# Side-chain preferences of a minibinder against a Pyrobaculum ABC transporter subunit

A phenylalanine at the end of a helix, flanked by aliphatic residues, marks this site on the putative ATP-binding protein of a Pyrobaculum branched-chain amino acid ABC transporter. The binder is a 64-residue helical miniprotein.

Target sequence: MEIKVSLYKKFRGFQLAVNASFSLPALFLGPNGSGKSTALKCIAGLYTCGGKVELDGKAAGGDSFLYVPPAPRIPPTLTVEEYLAHVSEIFGVDVKPALGVDKFLKKRGSELSSGMAARAVLAAALSTDRILLLDEPLSYLESDVRIELVKALKGRAFIAATHDPGPFLPLRPSVVAISEGKSVRVGSWEEVAGWLIRDCGGDFCVEKVKAPSLAGYGL

Starting binder sequence: RRKFKNQLEKDQKVLRLMIRIAKADPDFYSKKFLRDLQDLLASDEKTILKHTDKMPRIAFFFGD

A model of the two together, with the target as the first chain:
């Protein structure tokens, strides 16, 4: 699945101007404050943004996507089981308790840790047929749950905004490097990482591409 | 015809469910979100079919 994005938005002290075409699944890679989350929110229709989004050459609106924020929560009075059942009815899908949420189905939203809440919302999102827009989805997940999330994402269309590409690389995602609100490179991880290293004259740039995490890819 | 009416009934049921959930957790779901759902449910059939699948389902995930 191919996506084409033209995303423009002005804030005080910051501008988003992302223009890119790439295959899904994909990563938006860059440091905090680079515009990754703003780009996802534009695509999801959560922000009013200039430009457009196309999927396989056709205009796409926010109804093609589902945005998952970095610290997701469920309604405090619902149990995880009730929440998943409501998502199943609202989206017309059969929701399955992925990511080990079957172990705390009876807990209410008010009783969940940040990690448990993230797992519940991700399990609900994974059960939909929407293209997932995952904002720092690894932030509250332990190593074993991160592996389970990546397994569940296999063969699925998604965009993940992250500063840690390593866990996603087995899925061979397109990588969109974002810096100061602009898409500065698009390609495979190897191509984008090679560009970032070469552009800095062999020294690692201040932009903190995680070169130590790249050593395992033969770069 | 019949498919449009079936889809309209599904969208109306979904809106009613979201309204019930939003009323049950008023600190999690904003008053604006609840009003927007109620206004959409009260709108004409074309508007319901056009808009139910977009913003209401997305906003349900955030509580905004």
């Amino acid at each position: 699945m191919e996506i084409k994005v033209s995303l423009y938005k002005k804030f005080r002290g910051f501008q988003l101007a992302v223009n890119a075409s790439f295959s899904l699944p994909a990563l938006f890679l860059g440091p905090n404050g680079s515009g990754k989350s703003t780009a996802l929110k534009c695509i999801a229709g959560l922000y009013t943004c200039g430009g457009k989004v196309e999927l396989d050459g056709k205009a796409a609106g926010g109804d093609s996507f589902l945005y998952v924020p970095p610290a997701p929560r469920i309604p405090p009075t619902l149990t995880v089981e009730e929440y998943l059942a409501h998502v199943s009815e609202i989206f017309g899908v059969d929701v399955k308790p992925a990511l080990g949420v079957d172990k705390f189905l009876k807990k209410r939203g008010s009783e969940l840790s940040s990690g448990m809440a993230a797992r519940a919302v991700l399990a609900a999102a994974l059960s939909t047929d929407r293209i997932l827009l995952l904002d720092e989805p690894l932030s509250y997940l332990e190593s074993d749950v991160r592996i389970e999330l990546v397994k569940a994402l296999k063969g699925r269309a998604f965009i993940a905004a992250t500063h840690d590409p390593g866990p996603f690389l087995p899925l061979r995602p397109s990588v969109v490097a974002i810096s100061e609100g602009k898409s500065v490179r698009v390609g495979s991880w190897e191509e984008v990482a090679g560009w970032l290293i070469r552009d800095c004259g062999g020294d690692f740039c201040v932009e903190k591409v995680k070169a130590p995490s790249l050593a395992g890819y033969g770069l | 015809r019949r498919k449009f009416k079936n889809q309209l009934e599904k969208d109306q049921k979904v809106l009613r469910l979201m309204i019930r959930i939003a009323k049950a957790d008023p600190d999690f779901y904003s008053k604006k979100f609840l009003r927007d759902l109620q206004d959409l449910l009260a709108s004409d059939e074309k508007t319901i079919l056009k808009h139910t699948d977009k913003m209401p389902r997305i906003a349900f995930f955030f509580g905004d």

All structures and outcomes here come from computation, and none has been measured experimentally.

The phenylalanine is target F91, which forms a hydrophobic patch with L66, V87, V121, A124 and A125. In the starting design, binder F61 rests on this patch, helix 1 lies along target H86, E89 and I90, and the binder loop carrying D25, F28 and Y29 meets the target's proline loop, R73 to T77. Each design is built on and compared with the incumbent, the best design so far. All changes are to the binder.

## Hydrophobic contacts across the site

Design 1 combines V14E, F28M, I58H and F62V and ranks worse than the start. Originally, V14 touches target I90, F28 covers the proline loop, and I58 and F62 share target L46. The variant cannot be placed reliably, so lost hydrophobic packing is only a plausible explanation.

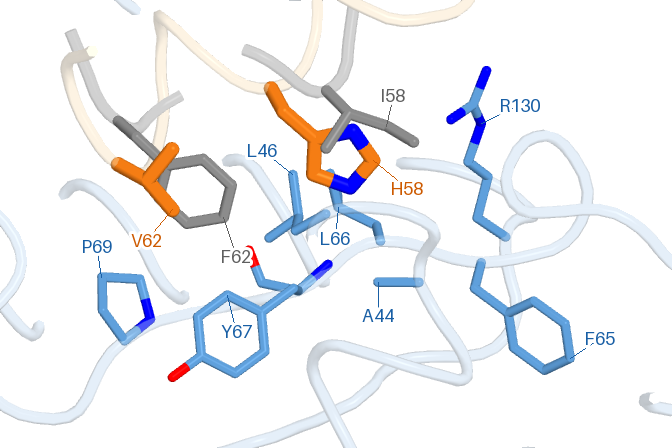
I58H and F62V near target L46, Y67 and P69, with old side chains gray, new ones orange and target residues blue. Only one of the repeated predictions is pictured each time, with dashes for its possible hydrogen bonds; the text follows the consensus of the predictions, so the two can differ.

Design 2, F28Y, is favored by the calculation and becomes the incumbent. The ring still lies against target R73 through P76, and tyrosine adds a hydrogen bond to the R73 backbone. That bond may explain the gain, although binder D53 also loses both its salt bridge to target R130 and its unfavorable proximity to target D63.

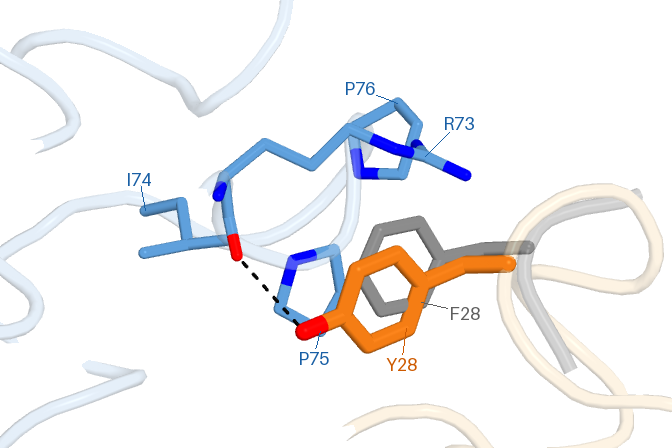
F28Y beside target R73, I74, P75 and P76.

Design 3, with L17E, D53Y and F61L, is far less likely to bind, by the model. No dependable pose emerges. Placing a carboxylate at position 17 near target E89 and shrinking the side chain on the hydrophobic patch could each be costly, but neither change is isolated.

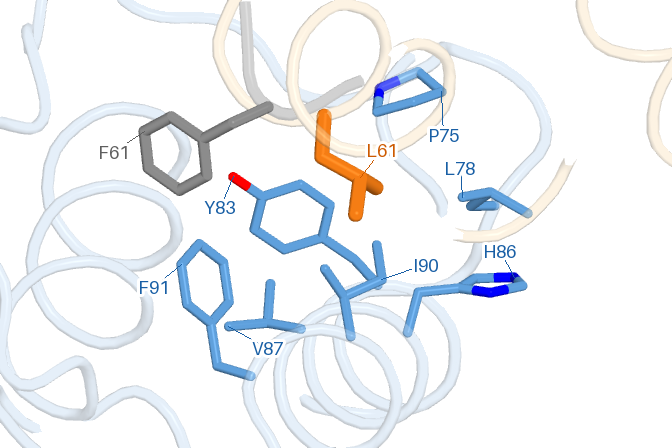
F61L with target Y83, H86, V87, I90 and F91.

## The proline loop and its surroundings

In design 4, D25N is predicted to be deleterious. Asparagine keeps the aspartate's packing on target P75 through T77 and its hydrogen bonds to T77, while binder K13 gains a salt bridge to target E89. The contacts do not explain the decline.

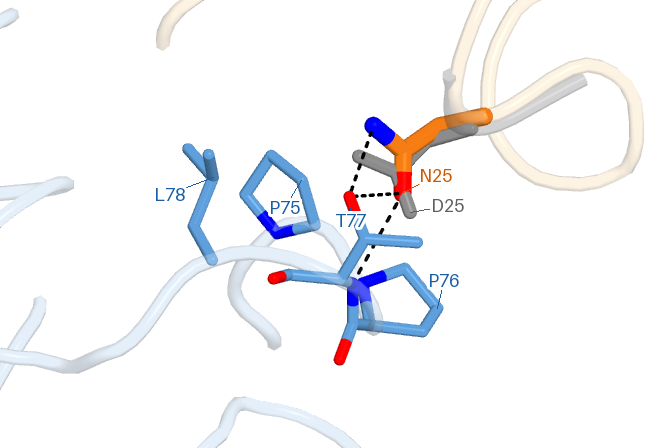
D25N beside target P75, P76 and T77.

Design 5 carries K13W, D25N, Y28F and F62V and is expected to be a much stronger binder. W13 lies against target E89, whereas the lysine has no persistent partner. N25 retains the bonds to target T77, F28 gives up the bond to R73, and V62 still reaches target L46 and Y67. The binder also shifts, bringing its R1 against target G92 and V93.

The broad tryptophan ring and the new pose may contribute, but credit cannot be assigned. All four changes carry forward, including one that is disfavored alone and one that reverses an earlier gain, which suggests that the surrounding sequence matters.

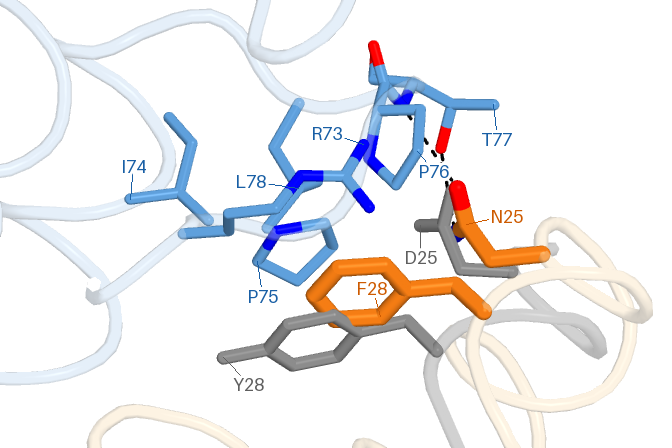
Y28F and D25N along target R73 through L78.

Design 6, Y29I, ranks far worse. Tyrosine in this loop position rests on target P75, while isoleucine makes no lasting contact. The pose moves, and binder F60 loses its backbone hydrogen bond to target Y83 and its packing on H86. Aromatic rings stack well on proline, so this pairing may help orient the whole binder.

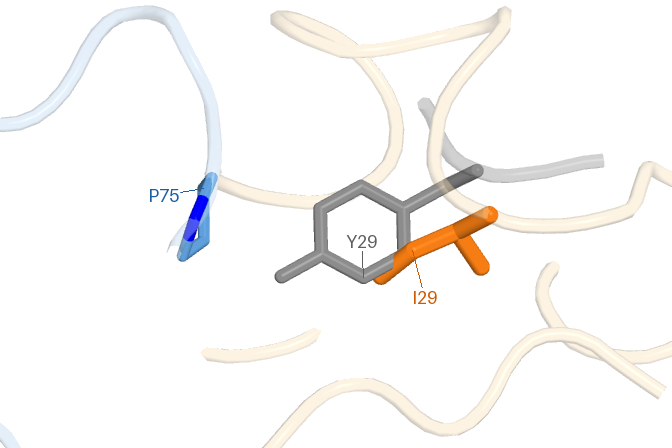
Y29I next to target P75.

Design 7 introduces K10F, A24K, N25D and K50R and is strongly disfavored by the calculation. In helix 1, position 10 trades a hydrogen bond to the target I90 backbone for packing on that residue. Contacts at the other changed positions stay much the same, making the lost bond a suspect, though an unproven one.

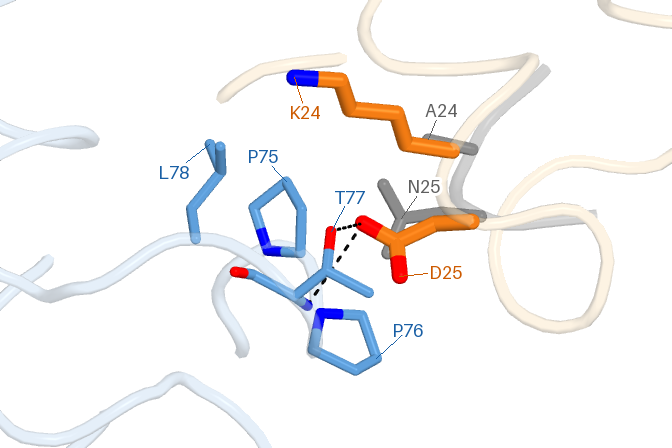
N25D and A24K near target P75, P76 and T77.

## The charged rim and neighboring contacts

Design 8, comprising R1E, P56A and R57D, ranks better and becomes the incumbent. In helix 3, R57 sits near the like-charged target R130, whereas D57 forms a salt bridge with it, taking over from binder D53. Position 56 moves from target I90 to F91, and E1 gives up the arginine's contacts around target G92. Turning repulsion into attraction is a reasonable explanation, but these changes are tested only together.

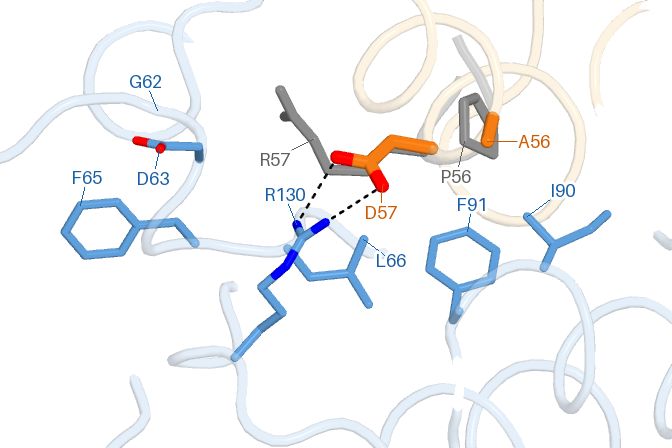
R57D and P56A with target L66, I90, F91 and R130.

With W13M, N25F and A56F, design 9 is expected to be a much weaker binder. M13 loses the tryptophan's contact with target E89, and F25 cannot reproduce the hydrogen bonds to target T77. Binder K10 also loses its bond to the target I90 backbone. Broader packing by F56 across target I90 and F91 apparently fails to compensate.

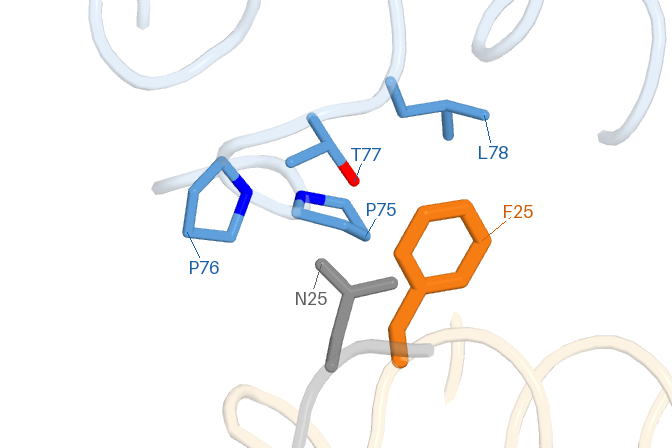
N25F beside target P75, T77 and L78.

K54I, in design 10, is predicted to be neutral and is not retained. A hydrogen bond from helix 3 to the target G45 backbone gives way to hydrophobic contact with neighboring L46, perhaps an even exchange.

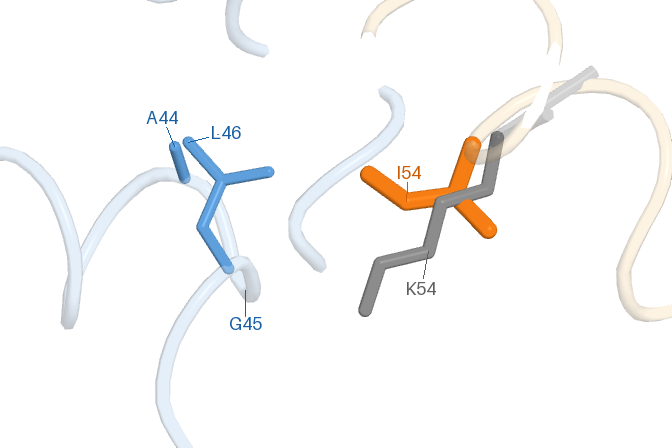
K54I near target A44, G45 and L46.

## The binder's loops and helix faces

Design 11 makes R2K, Y29F and D64A and ranks level with the incumbent, which stays. K2 loses the arginine's salt bridge to target E89, and position 64 has no stable partner in either form. F29 preserves the packing on target P75, suggesting that the ring matters more than the hydroxyl.

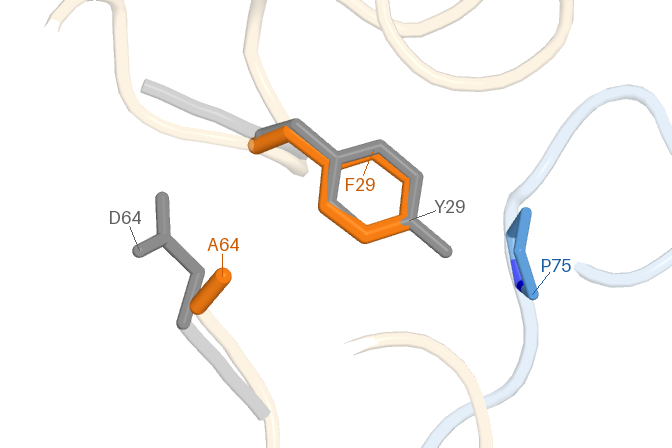
Y29F and D64A, shown with target P75.

For design 12, the combination of R2S, L17T, N25M and F61L is predicted to be highly deleterious. The model finds no trustworthy arrangement of the complex. In the incumbent these positions engage target E89, H86 and I90, the proline loop, and the hydrophobic patch, so several losses are possible. Both designs containing F61L fall sharply, but both also alter L17.

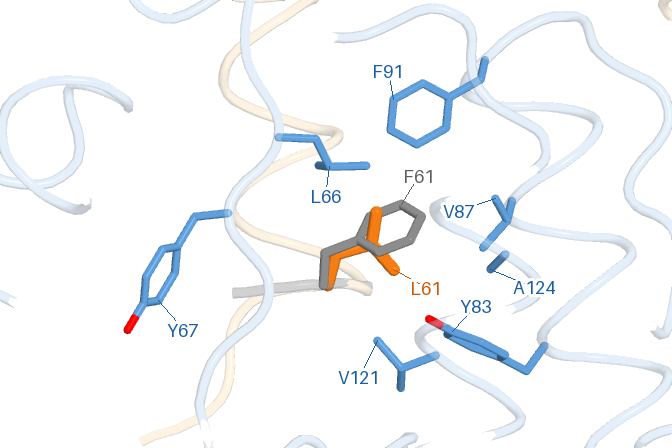
F61L among target L66, V87, F91, V121 and A124.

Design 13, A24N, is neither favored nor disfavored by the calculation, and alanine stays. Either residue, at the end of helix 1, only grazes target T77, so the amide seems to find little to do.

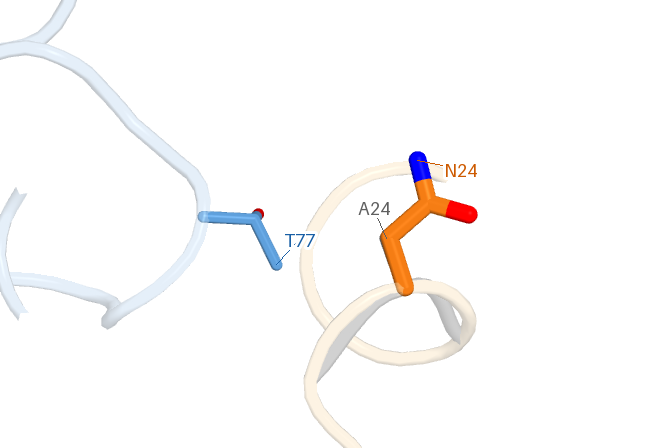
A24N next to target T77.

Design 14 brings together F4L, A24Y and Y29L and is much less likely to bind, by the model. Its pose is uncertain. In the incumbent, F4 and A24 make little or no target contact, while Y29 lies on target P75. Loss of that ring would fit the Y29I result, although added bulk at position 24 could also interfere.

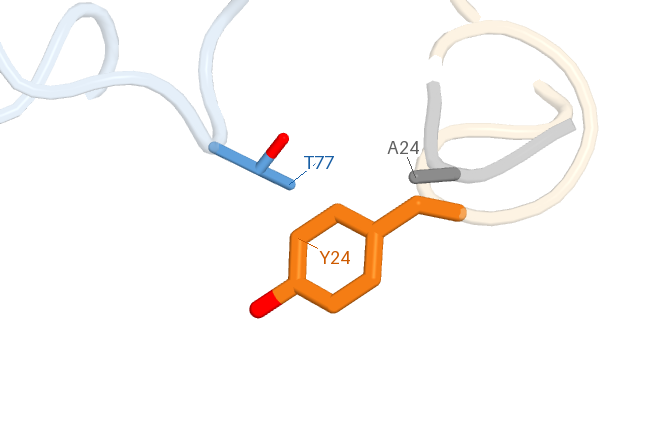
A24Y near target T77, with the variant laid onto the incumbent's pose.

Design 15 tests R2K alone, which is predicted to be neutral and is not kept. Arginine forms a salt bridge with target E89, whereas lysine merely brushes it. This ion pair near the binder's terminus therefore appears dispensable.

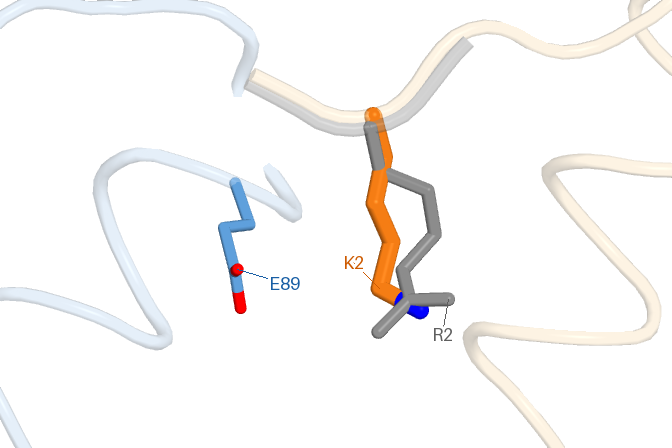
R2K beside target E89.

The calculation strongly disfavors design 16, N25H. Histidine retains the packing on target P75 through T77 and the hydrogen bond to the T77 side chain, but loses the bond to its backbone. The bulkier ring probably cannot match the geometry available to asparagine or aspartate.

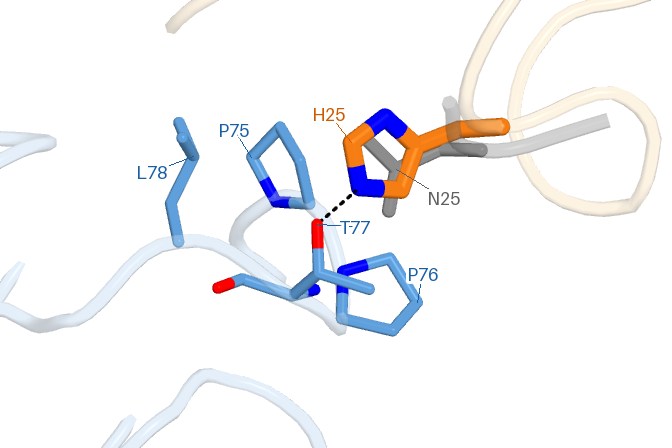
N25H against target P75, P76 and T77.

Design 17, with L49I, H51N, D57R and I58K, ranks about the same, leaving the incumbent in place. Positions 49 and 51 remain without regular partners, and K58 gains contact with target L46. R57 again approaches target R130, but it hydrogen-bonds to the target A44 and G62 backbones, and binder D53 resumes its salt bridge with R130. These gains may offset the repulsion.

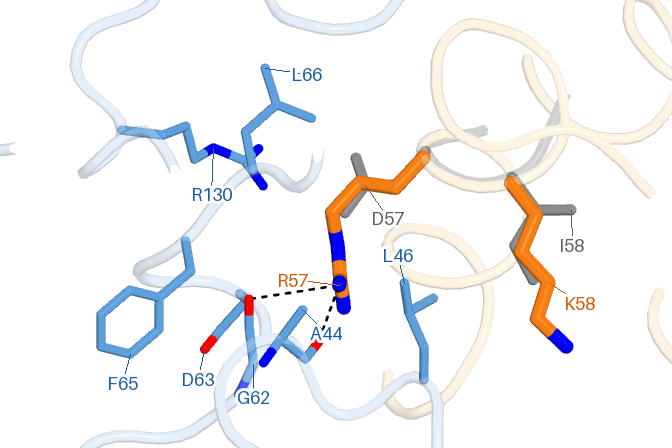
D57R and I58K with target A44, L46, G62 and R130.

## The whole interface

Design 8 is the best overall and ranks far better than the start. It carries R1E, K13W, D25N, P56A, R57D and F62V, and its interface is predicted with confidence.

Final binder sequence: ERKFKNQLEKDQWVLRLMIRIAKANPDFYSKKFLRDLQDLLASDEKTILKHTDKMADIAFFVGD

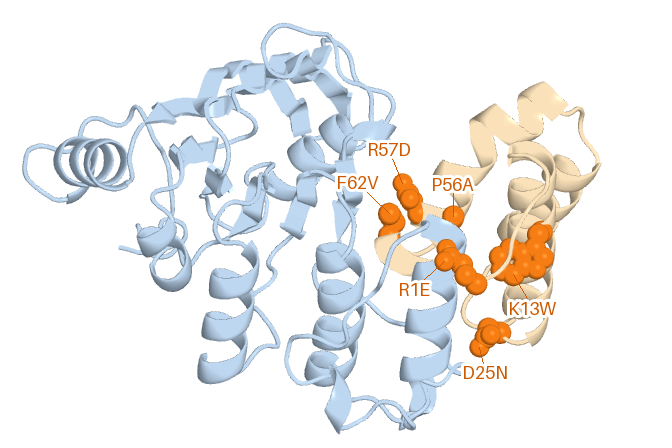
The final complex, with the target pale blue, the binder pale orange and side chains that differ from the start as orange spheres.

The predictions favor a hydrophobic center in which binder F60 lies along the target helix from Y83 to F91 and F61 covers the adjoining patch, although neither position is varied alone. Helix 1 supports this center with nonpolar V14 and L17 on target I90, K10 bonded to the I90 backbone, and W13 on target E89. Near target R130, an acidic partner at either binder position 53 or 57 appears acceptable.

The clearest preferences concern the target's proline loop. The model favors aromatic rings at binder positions 28 and 29, and a short polar side chain at 25, asparagine in the best design, that reaches both the backbone and the hydroxyl of target T77. It argues against aliphatic residues at 29 and bulky ones at 25, and less directly against polar residues at 17 or leucine at 61. The modest changes R2K, A24N and K54I are predicted to be tolerated without benefit.